Tuning a nanobody against a bacterial lysozyme inhibitor domain

The target is a C-type lysozyme inhibitor domain-containing protein from Thiolapillus brandeum, and the sequence used here may be just one domain of it. The site is a set of strands and their neighboring loops. The binder is a 122-residue nanobody, numbered straight along the chain instead of by an antibody scheme. All structures and rankings here come from computation, and no affinity has been measured.

Target sequence: MIRKGLPILALAALMGGCSAMPPARQIHYRCDNDYPLRVELDGQQARIHLHDRTLVLPRRPDMKGERYVSDDRQQLFLRKGDQAVLAVSAGHGILRCTEVP

Starting nanobody: QVQLVETGGGLVQAGGSLRLSCAASGNISGIIEMGWYRQAPGKQRELVAAIYPNGLTDYADSVQGRFTISRDNAKNAVYLQMNSLTPEDTAVYFCNAWQLRGRGSGGIYDYWGQGTQVTVSS

The predicted pose of the binder on its target:
Amino acid sequence: MIRKGLPILALAALMGGCSAMPPARQIHYRCDNDYPLRVELDGQQARIHLHDRTLVLPRRPDMKGERYVSDDRQQLFLRKGDQAVLAVSAGHGILRCTEVP
Amino acid sequence: QVQLVETGGGLVQAGGSLRLSCAASGNISGIIEMGWYRQAPGKQRELVAAIYPNGLTDYADSVQGRFTISRDNAKNAVYLQMNSLTPEDTAVYFCNAWQLRGRGSGGIYDYWGQGTQVTVSS
Repeated sequence: MIRKGLPILALAALMGGCSAMPPARQIHYRCDNDYPLRVELDGQQARIHLHDRTLVLPRRPDMKGERYVSDDRQQLFLRKGDQAVLAVSAGHGILRCTEVP
Repeated sequence: QVQLVETGGGLVQAGGSLRLSCAASGNISGIIEMGWYRQAPGKQRELVAAIYPNGLTDYADSVQGRFTISRDNAKNAVYLQMNSLTPEDTAVYFCNAWQLRGRGSGGIYDYWGQGTQVTVSS
């Protein structure tokens, strides 16, 4: 006696995202007083590596340009071309930064 | 507090030019950037131009090549030179500034002027 099992098909998994997001970009900056920054950008936020901590700033697409502002508005990172500005209310103040290789 | 005052708006024929001025006063230390936005009736406020502390500028696509932003740090002022105006440039133009304040009531603050009307007739 043979029973046909029907395998059908859980093909629902094929709707997994087919578009590859590019990997996060890593950028190195030299800022005022030779202060170094290492920044990682993923299109959604900036991760800014300072000597003693990492800042995670959401991108603000409702604001002009490429800018990243913390939810409590204590930190701002903006960039254009090879130039950037980091403003931190309790820390370094305003740093003007240039991309380095 | 920072106060921003716009001047230079008015009525101009299409193809004409205007120059807007924005003066900043009050506690102006820590200004990060200044710029111009505009708002036509019934529309959302949109960026026109910005100038950053490192001298870089940014422009809306619709004004690139026709408008020029400049800054006079000694006067704490920014200017918007608007050339080749069209009726689509008709709007209230607002000066905007961003400031890093120190400790206490510290943080990043933005300020807006009251606006100046620009009307471009055909």

The target's strands present hydrophobic Leu76, Leu78, Val85, Ala87 and Ile94 alongside basic Arg67, Lys80 and Arg96. Its loops contribute Asp62 to Gly65, Arg73 and Gln74, and Ser89 to Gly93. Each variant is built on and compared with the incumbent, the best design so far.

The first variant changes glycine 106 to valine in the nanobody's CDR3 loop, where the glycine backbone hydrogen bonds to the target's Gln74. Predicted affinity decreases sharply, and no reliable bound structure emerges. Valine branches right beside the backbone, which may not suit this part of the loop.

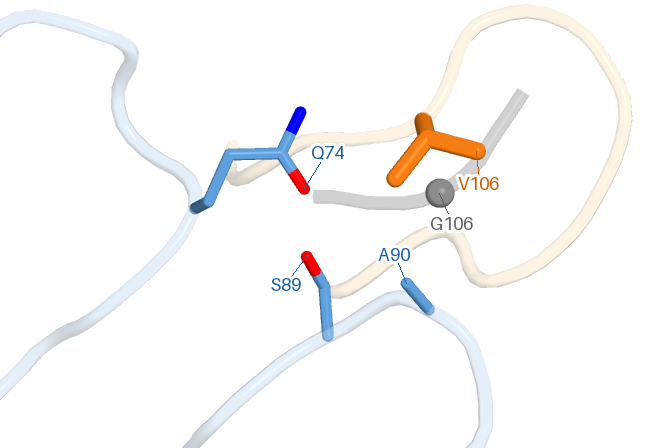
Glycine 106 to valine near the target's Gln74, Ser89 and Ala90, with the old side chain gray, the new one orange and target residues blue, as in all close-ups. Dashes in these pictures mark polar contacts in a single prediction; only those that persist from model to model count as bonds in the text.

Next comes tyrosine 109 to aspartate, at a CDR3 position that only grazes the target's Arg73. The variant ranks worse, with an uncertain placement on the target. An acid near an arginine looks attractive, but the tyrosine may matter more for supporting the nanobody's own loop.

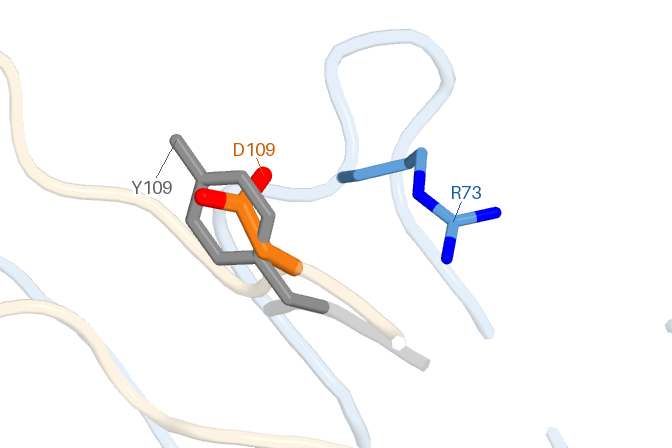
Tyrosine 109 to aspartate beside the target's Arg73.

Another variant combines aspartate 58 to asparagine in CDR2 with glycine 106 to arginine and glycine 107 to arginine. Asp58 forms a salt bridge with the target's Lys80, Gly106 bonds to Gln74, and Gly107 brushes Arg73, Gln74 and Ser89. Predicted affinity increases greatly, and this becomes the incumbent.

The nanobody shifts on the target. Asn58 now lies against Met63, Gly65 and Leu78 and hydrogen bonds to the Gly65 backbone, while Arg106 bonds to the Gly91 backbone and Arg107 makes only light contact. The binder's Asn54 gains a bond to the backbone of Ala84, and its Leu47 moves from Lys64 to Met63 and Arg67. The new backbone bonds plausibly outweigh the lost salt bridge, though no single change can take the credit. Evidently position 106 need not be glycine.

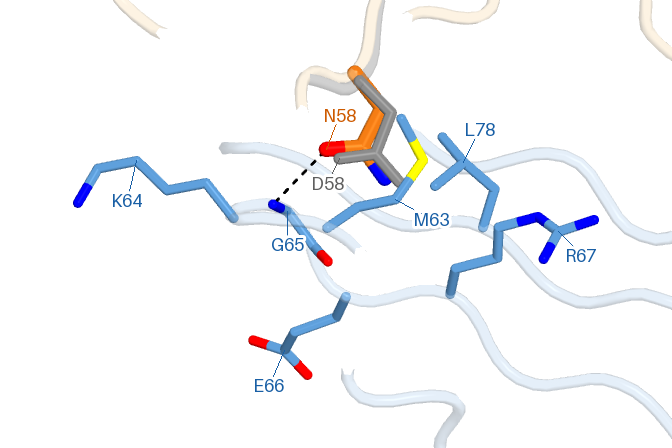
Aspartate 58 to asparagine near the target's Met63 to Arg67 and Leu78, with the old binder laid onto the new pose.

Tyrosine 52 to lysine replaces a CDR2 ring that rests on the target's Leu78. The change is expected to reduce affinity severely, and the model cannot settle on a complex. Lysine probably fails to replace the broad packing surface, and it brings positive charge toward the target's Arg67.

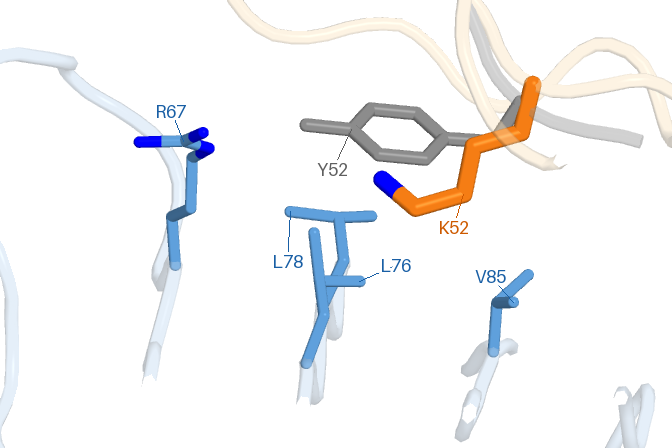
Tyrosine 52 to lysine, laid onto the earlier pose among the target's Arg67, Leu76, Leu78 and Val85.

The following variant carries isoleucine 32 to glutamate, leucine 56 to aspartate and leucine 100 to phenylalanine. Ile32, in CDR1, touches the target's Ala87 and Ile94. Leu56 meets Leu78, Lys80 and Gln83, and Leu100 meets Ser89, Gly93 and Ile94. The variant ranks far worse and has no dependable pose. Burying acids against hydrophobic surface is a likely cost, although the ring could also be responsible.

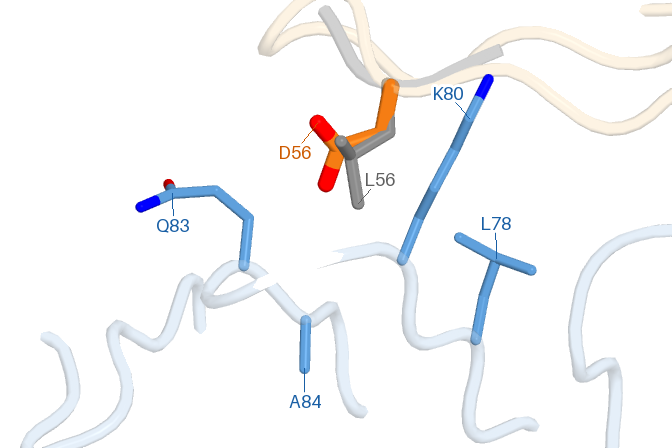
Leucine 56 to aspartate, laid onto the earlier pose near the target's Leu78, Lys80, Gln83 and Ala84.

Glycine 102 to arginine and serine 105 to arginine alter CDR3 positions with no lasting target contact. The pair is predicted to be helpful and joins the incumbent. Neither arginine engages the target steadily, but Arg106 adds a hydrogen bond to the backbone of the target's Ser89, and Arg107 settles against Gln74. The benefit may come indirectly, through the shape of the loop.

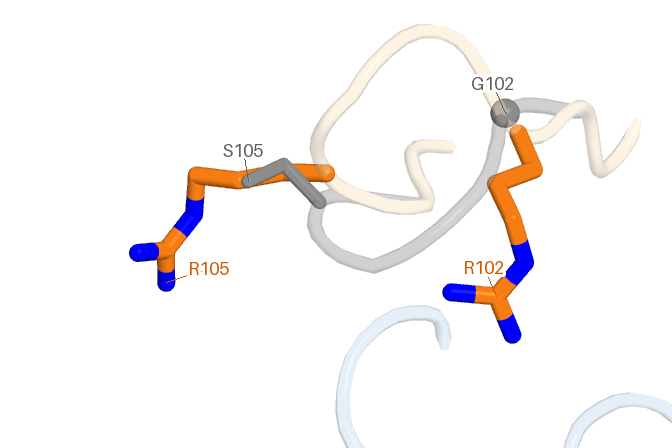
Glycine 102 to arginine and serine 105 to arginine, with no target residue close enough to draw.

Glycine 30 to alanine, leucine 100 to glutamate and arginine 106 to serine then arrive together. Gly30 skims the target's Ile94, Leu100 lies on Ser89, Gly93 and Ile94, and Arg106 bonds to the backbone of Ser89 and Gly91. Predicted affinity decreases steeply, leaving no trustworthy binding geometry. Serine probably cannot match the arginine's reach, and glutamate puts a charge on a hydrophobic contact, but the effects cannot be separated.

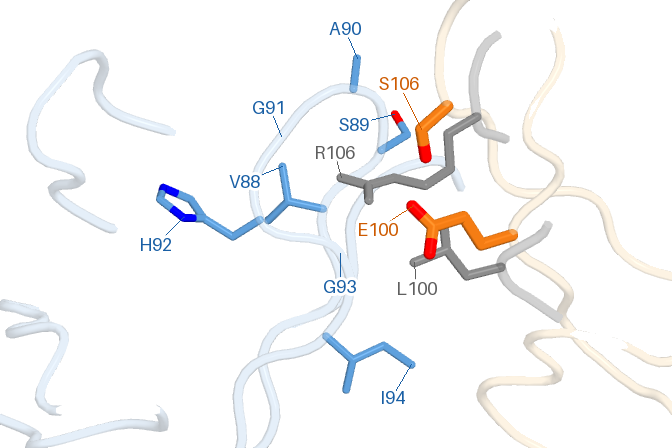
Arginine 106 to serine and leucine 100 to glutamate along the target's Val88 to Ile94.

Leucine 100 to isoleucine is paired with arginine 107 to lysine. The leucine sits on the target's Ser89, Gly93 and Ile94, and the arginine on Gln74. This variant ranks much worse. Ile100 keeps the same partners, Lys107 only brushes Gln74 and Ser89, and Arg106 adds packing against Ser89. Such modest differences do not explain the size of the drop.

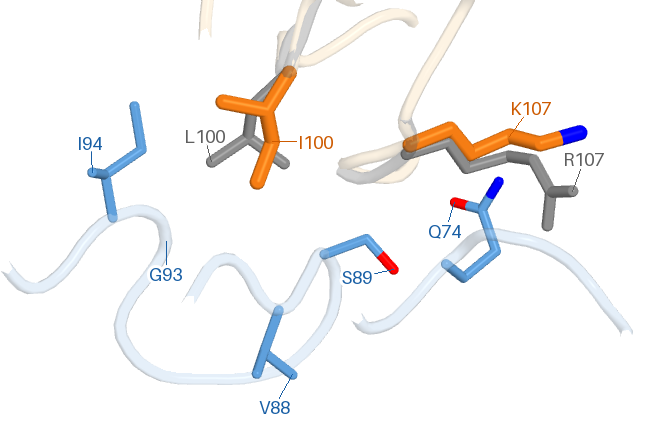
Leucine 100 to isoleucine and arginine 107 to lysine near the target's Gln74, Val88, Ser89, Gly93 and Ile94.

Methionine 34 to isoleucine concerns a CDR1 residue with no steady hold on the target. It is expected to enhance affinity and is carried forward. Ile34 makes no steady contact either, so the interface offers no explanation. This position usually points into the nanobody core, where isoleucine might brace the neighboring Ile32 and Glu33.

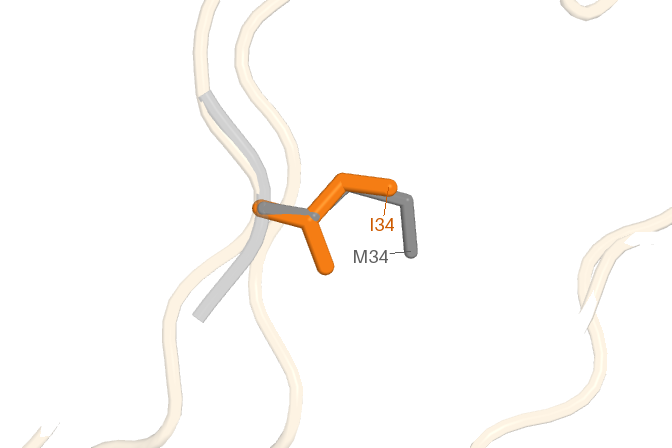
Methionine 34 to isoleucine, with no target residue near enough to show.

Isoleucine 32 to valine trims the side chain lying on the target's Ala87 and Ile94. The change is predicted to be harmless but brings no gain, so the incumbent stays. Valine keeps both partners, suggesting that a smaller branched hydrophobe is enough. Elsewhere, the binder's Tyr52 and Ile108 gain contact with Leu76 and Ser89 respectively, while Arg106 loses its bond to Ser89.

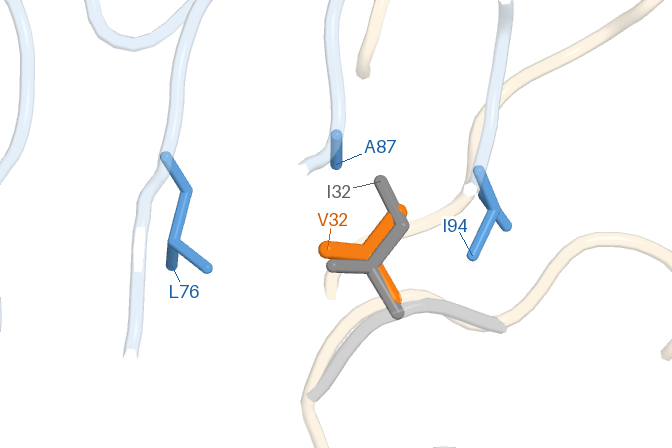
Isoleucine 32 to valine beside the target's Leu76, Ala87 and Ile94.

With arginine 107 to phenylalanine, a ring replaces the side chain resting against the target's Gln74. Predicted affinity decreases. Phe107 still touches Gln74, and the binder's Ile108 gains contact with Ser89, but Arg106 loses its bond there. The valine variant shows that same trade without penalty, so the likelier cause is that arginine suits this polar spot better.

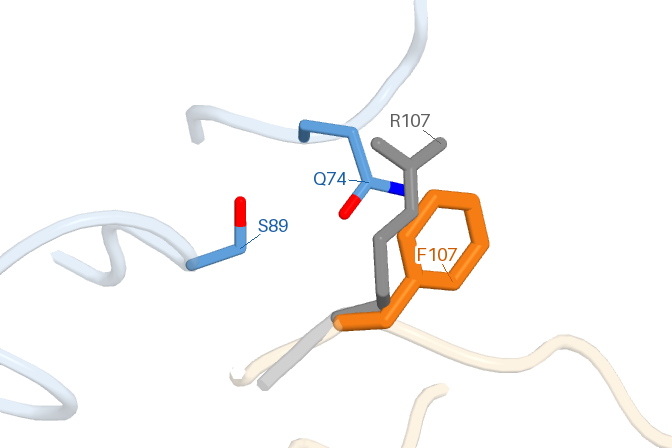
Arginine 107 to phenylalanine near the target's Gln74 and Ser89.

Glutamate 33 to serine changes the CDR1 residue that forms a salt bridge with the target's Arg67. The variant ranks far worse, and no convincing complex forms in the model. Serine lacks both the charge and the length, which suggests that this salt bridge is an anchor.

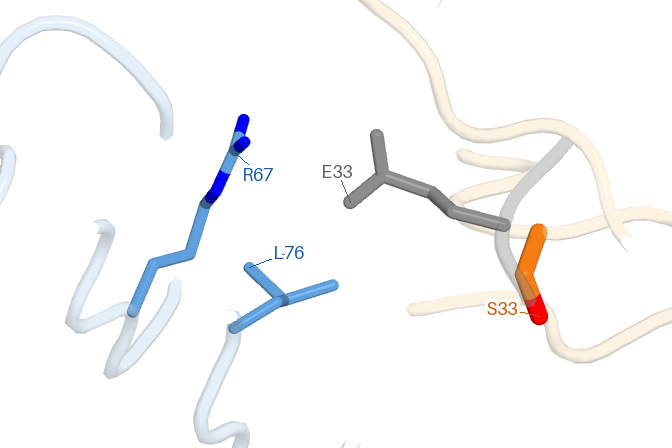
Glutamate 33 to serine near the target's Arg67 and Leu76.

In CDR2, asparagine 54 to alanine comes with asparagine 58 to tyrosine. Asn54 bonds to the target's Ala84 backbone and touches Val85 and Arg96, while Asn58 bonds to Gly65 and nestles against Met63 and Leu78. The combination is predicted to be very harmful. Ala54 loses steady contact. Tyr58 bonds to the backbone of Lys64 and Gly65 but leaves Met63 and Leu78, and the binder's Leu56 lets go of Leu78 and Lys80. Either the missing amide or the bulky ring could be loosening CDR2.

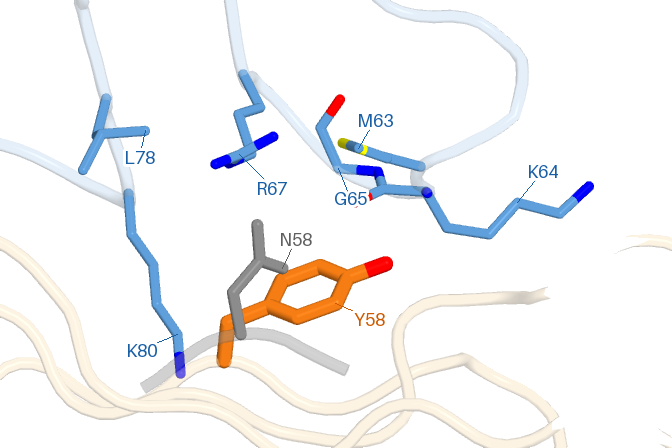
Asparagine 58 to tyrosine among the target's Met63, Lys64, Gly65, Arg67, Leu78 and Lys80.

A further variant makes isoleucine 32 to tyrosine, tyrosine 52 to leucine and isoleucine 108 to valine. Ile32 covers the target's Ala87 and Ile94, Tyr52 covers Leu78, and Ile108 lies against Gln74 and bonds to it through its backbone. Predicted affinity decreases heavily, and the pose becomes unreliable. A ring may crowd position 32 while leucine underfills position 52, though neither is tested alone.

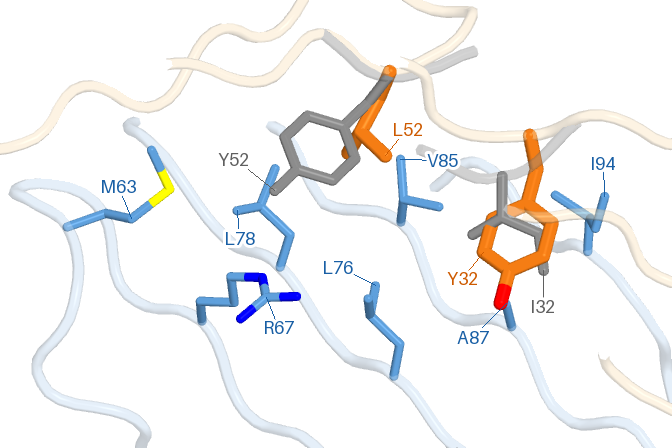
Isoleucine 32 to tyrosine and tyrosine 52 to leucine, laid onto the earlier pose near the target's Met63, Arg67, Leu76, Leu78, Val85, Ala87 and Ile94.

Glycine 30 to serine adds a small side chain where CDR1 grazes the target's Ile94. It ranks about level with the incumbent and is not kept. The contact stays just as light, consistent with a peripheral position.

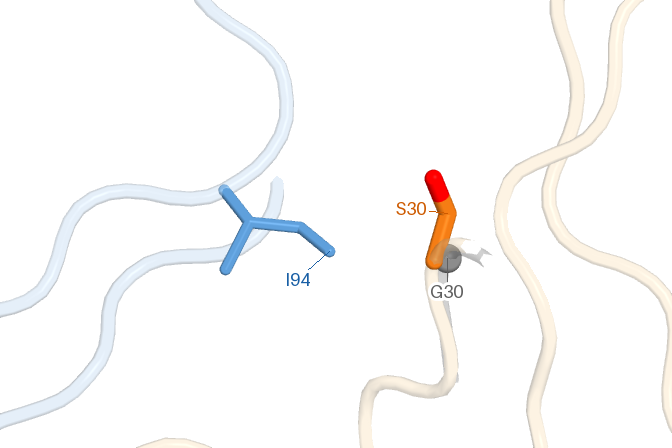
Glycine 30 to serine near the target's Ile94.

Alanine 50 to aspartate alters a CDR2 residue tucked against the target's Met63. It is expected to reduce affinity substantially. Asp50 does form a salt bridge with Arg67, but the Met63 contact disappears. The binder's Leu47 also loses Arg67, Asn54 its bond to Ala84, and Leu56 its contact with Leu78. The added charge seems to disrupt more than it contributes.

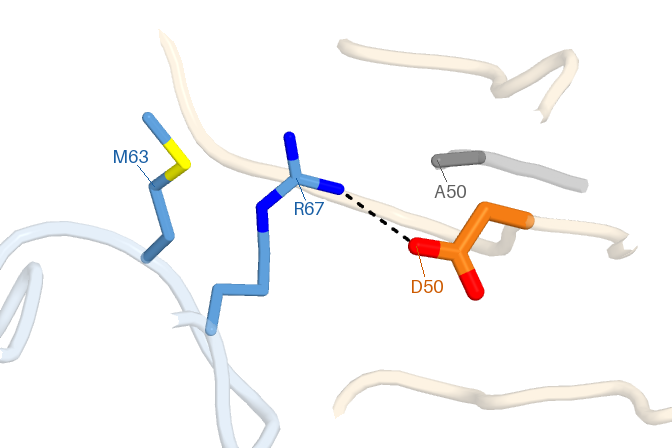
Alanine 50 to aspartate near the target's Met63 and Arg67.

Threonine 57 to glutamine is combined with tyrosine 59 to aspartate. Both residues hydrogen bond through their backbones, Thr57 to the target's Lys80 and Tyr59 to Lys64. Predicted affinity is essentially unchanged, and the incumbent stands. Both bonds survive, as backbone bonds often do. Asp59 adds a salt bridge with Lys64, but the binder's Gln64 loses contact with that lysine, perhaps offsetting the gain.

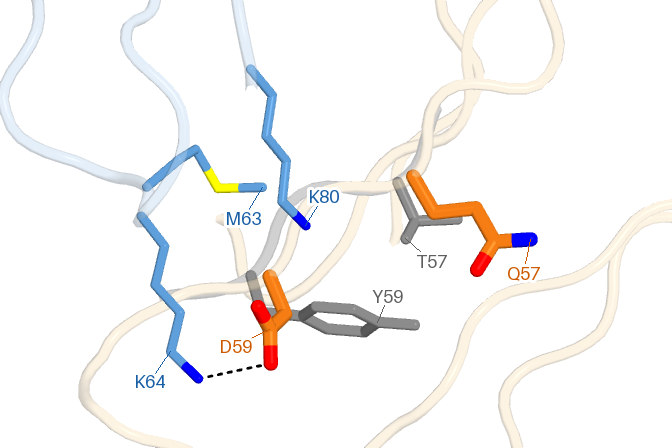
Tyrosine 59 to aspartate and threonine 57 to glutamine near the target's Met63, Lys64 and Lys80.

The best design overall is the variant that introduces Ile34, which also carries Asn58, Arg102, Arg105, Arg106 and Arg107. It ranks far better than the starting nanobody, and its interface is predicted with confidence.

Final nanobody: QVQLVETGGGLVQAGGSLRLSCAASGNISGIIEIGWYRQAPGKQRELVAAIYPNGLTNYADSVQGRFTISRDNAKNAVYLQMNSLTPEDTAVYFCNAWQLRRRGRRRIYDYWGQGTQVTVSS

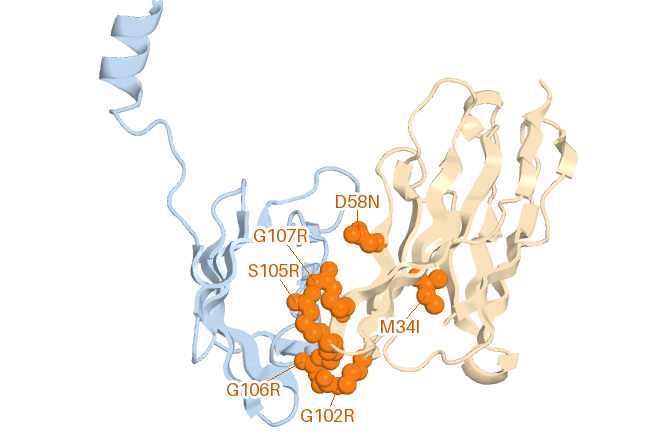
The final complex, with the target pale blue, the binder pale orange and side chains that differ from the start as orange spheres.

The predictions favor a binder that covers the target's hydrophobic strands with well-fitted side chains: isoleucine or valine at 32 over Ala87 and Ile94, tyrosine at 52 over Leu78, and a small alanine at 50 against Met63. Leu56 and Leu100 also look worth keeping, although they are only ever changed alongside other residues. The binder's Glu33 should stay paired with the target's Arg67. Trp98 on Leu76 and Asp110 on Arg73 persist from start to finish but go untested.

Around that center, the predictions favor polar side chains that reach the target's backbone, with Asn54 at Ala84, Asn58 at Gly65 and Arg106 at Ser89 and Gly91, plus Arg107 against Gln74. Ile34 and the Arg102 and Arg105 pair appear to help indirectly, while positions 30, 57 and 59 show some latitude. The things to avoid are charges on hydrophobic contacts, valine at 106, phenylalanine at 107, and acids at 50 or 109, however inviting the nearby target arginines look.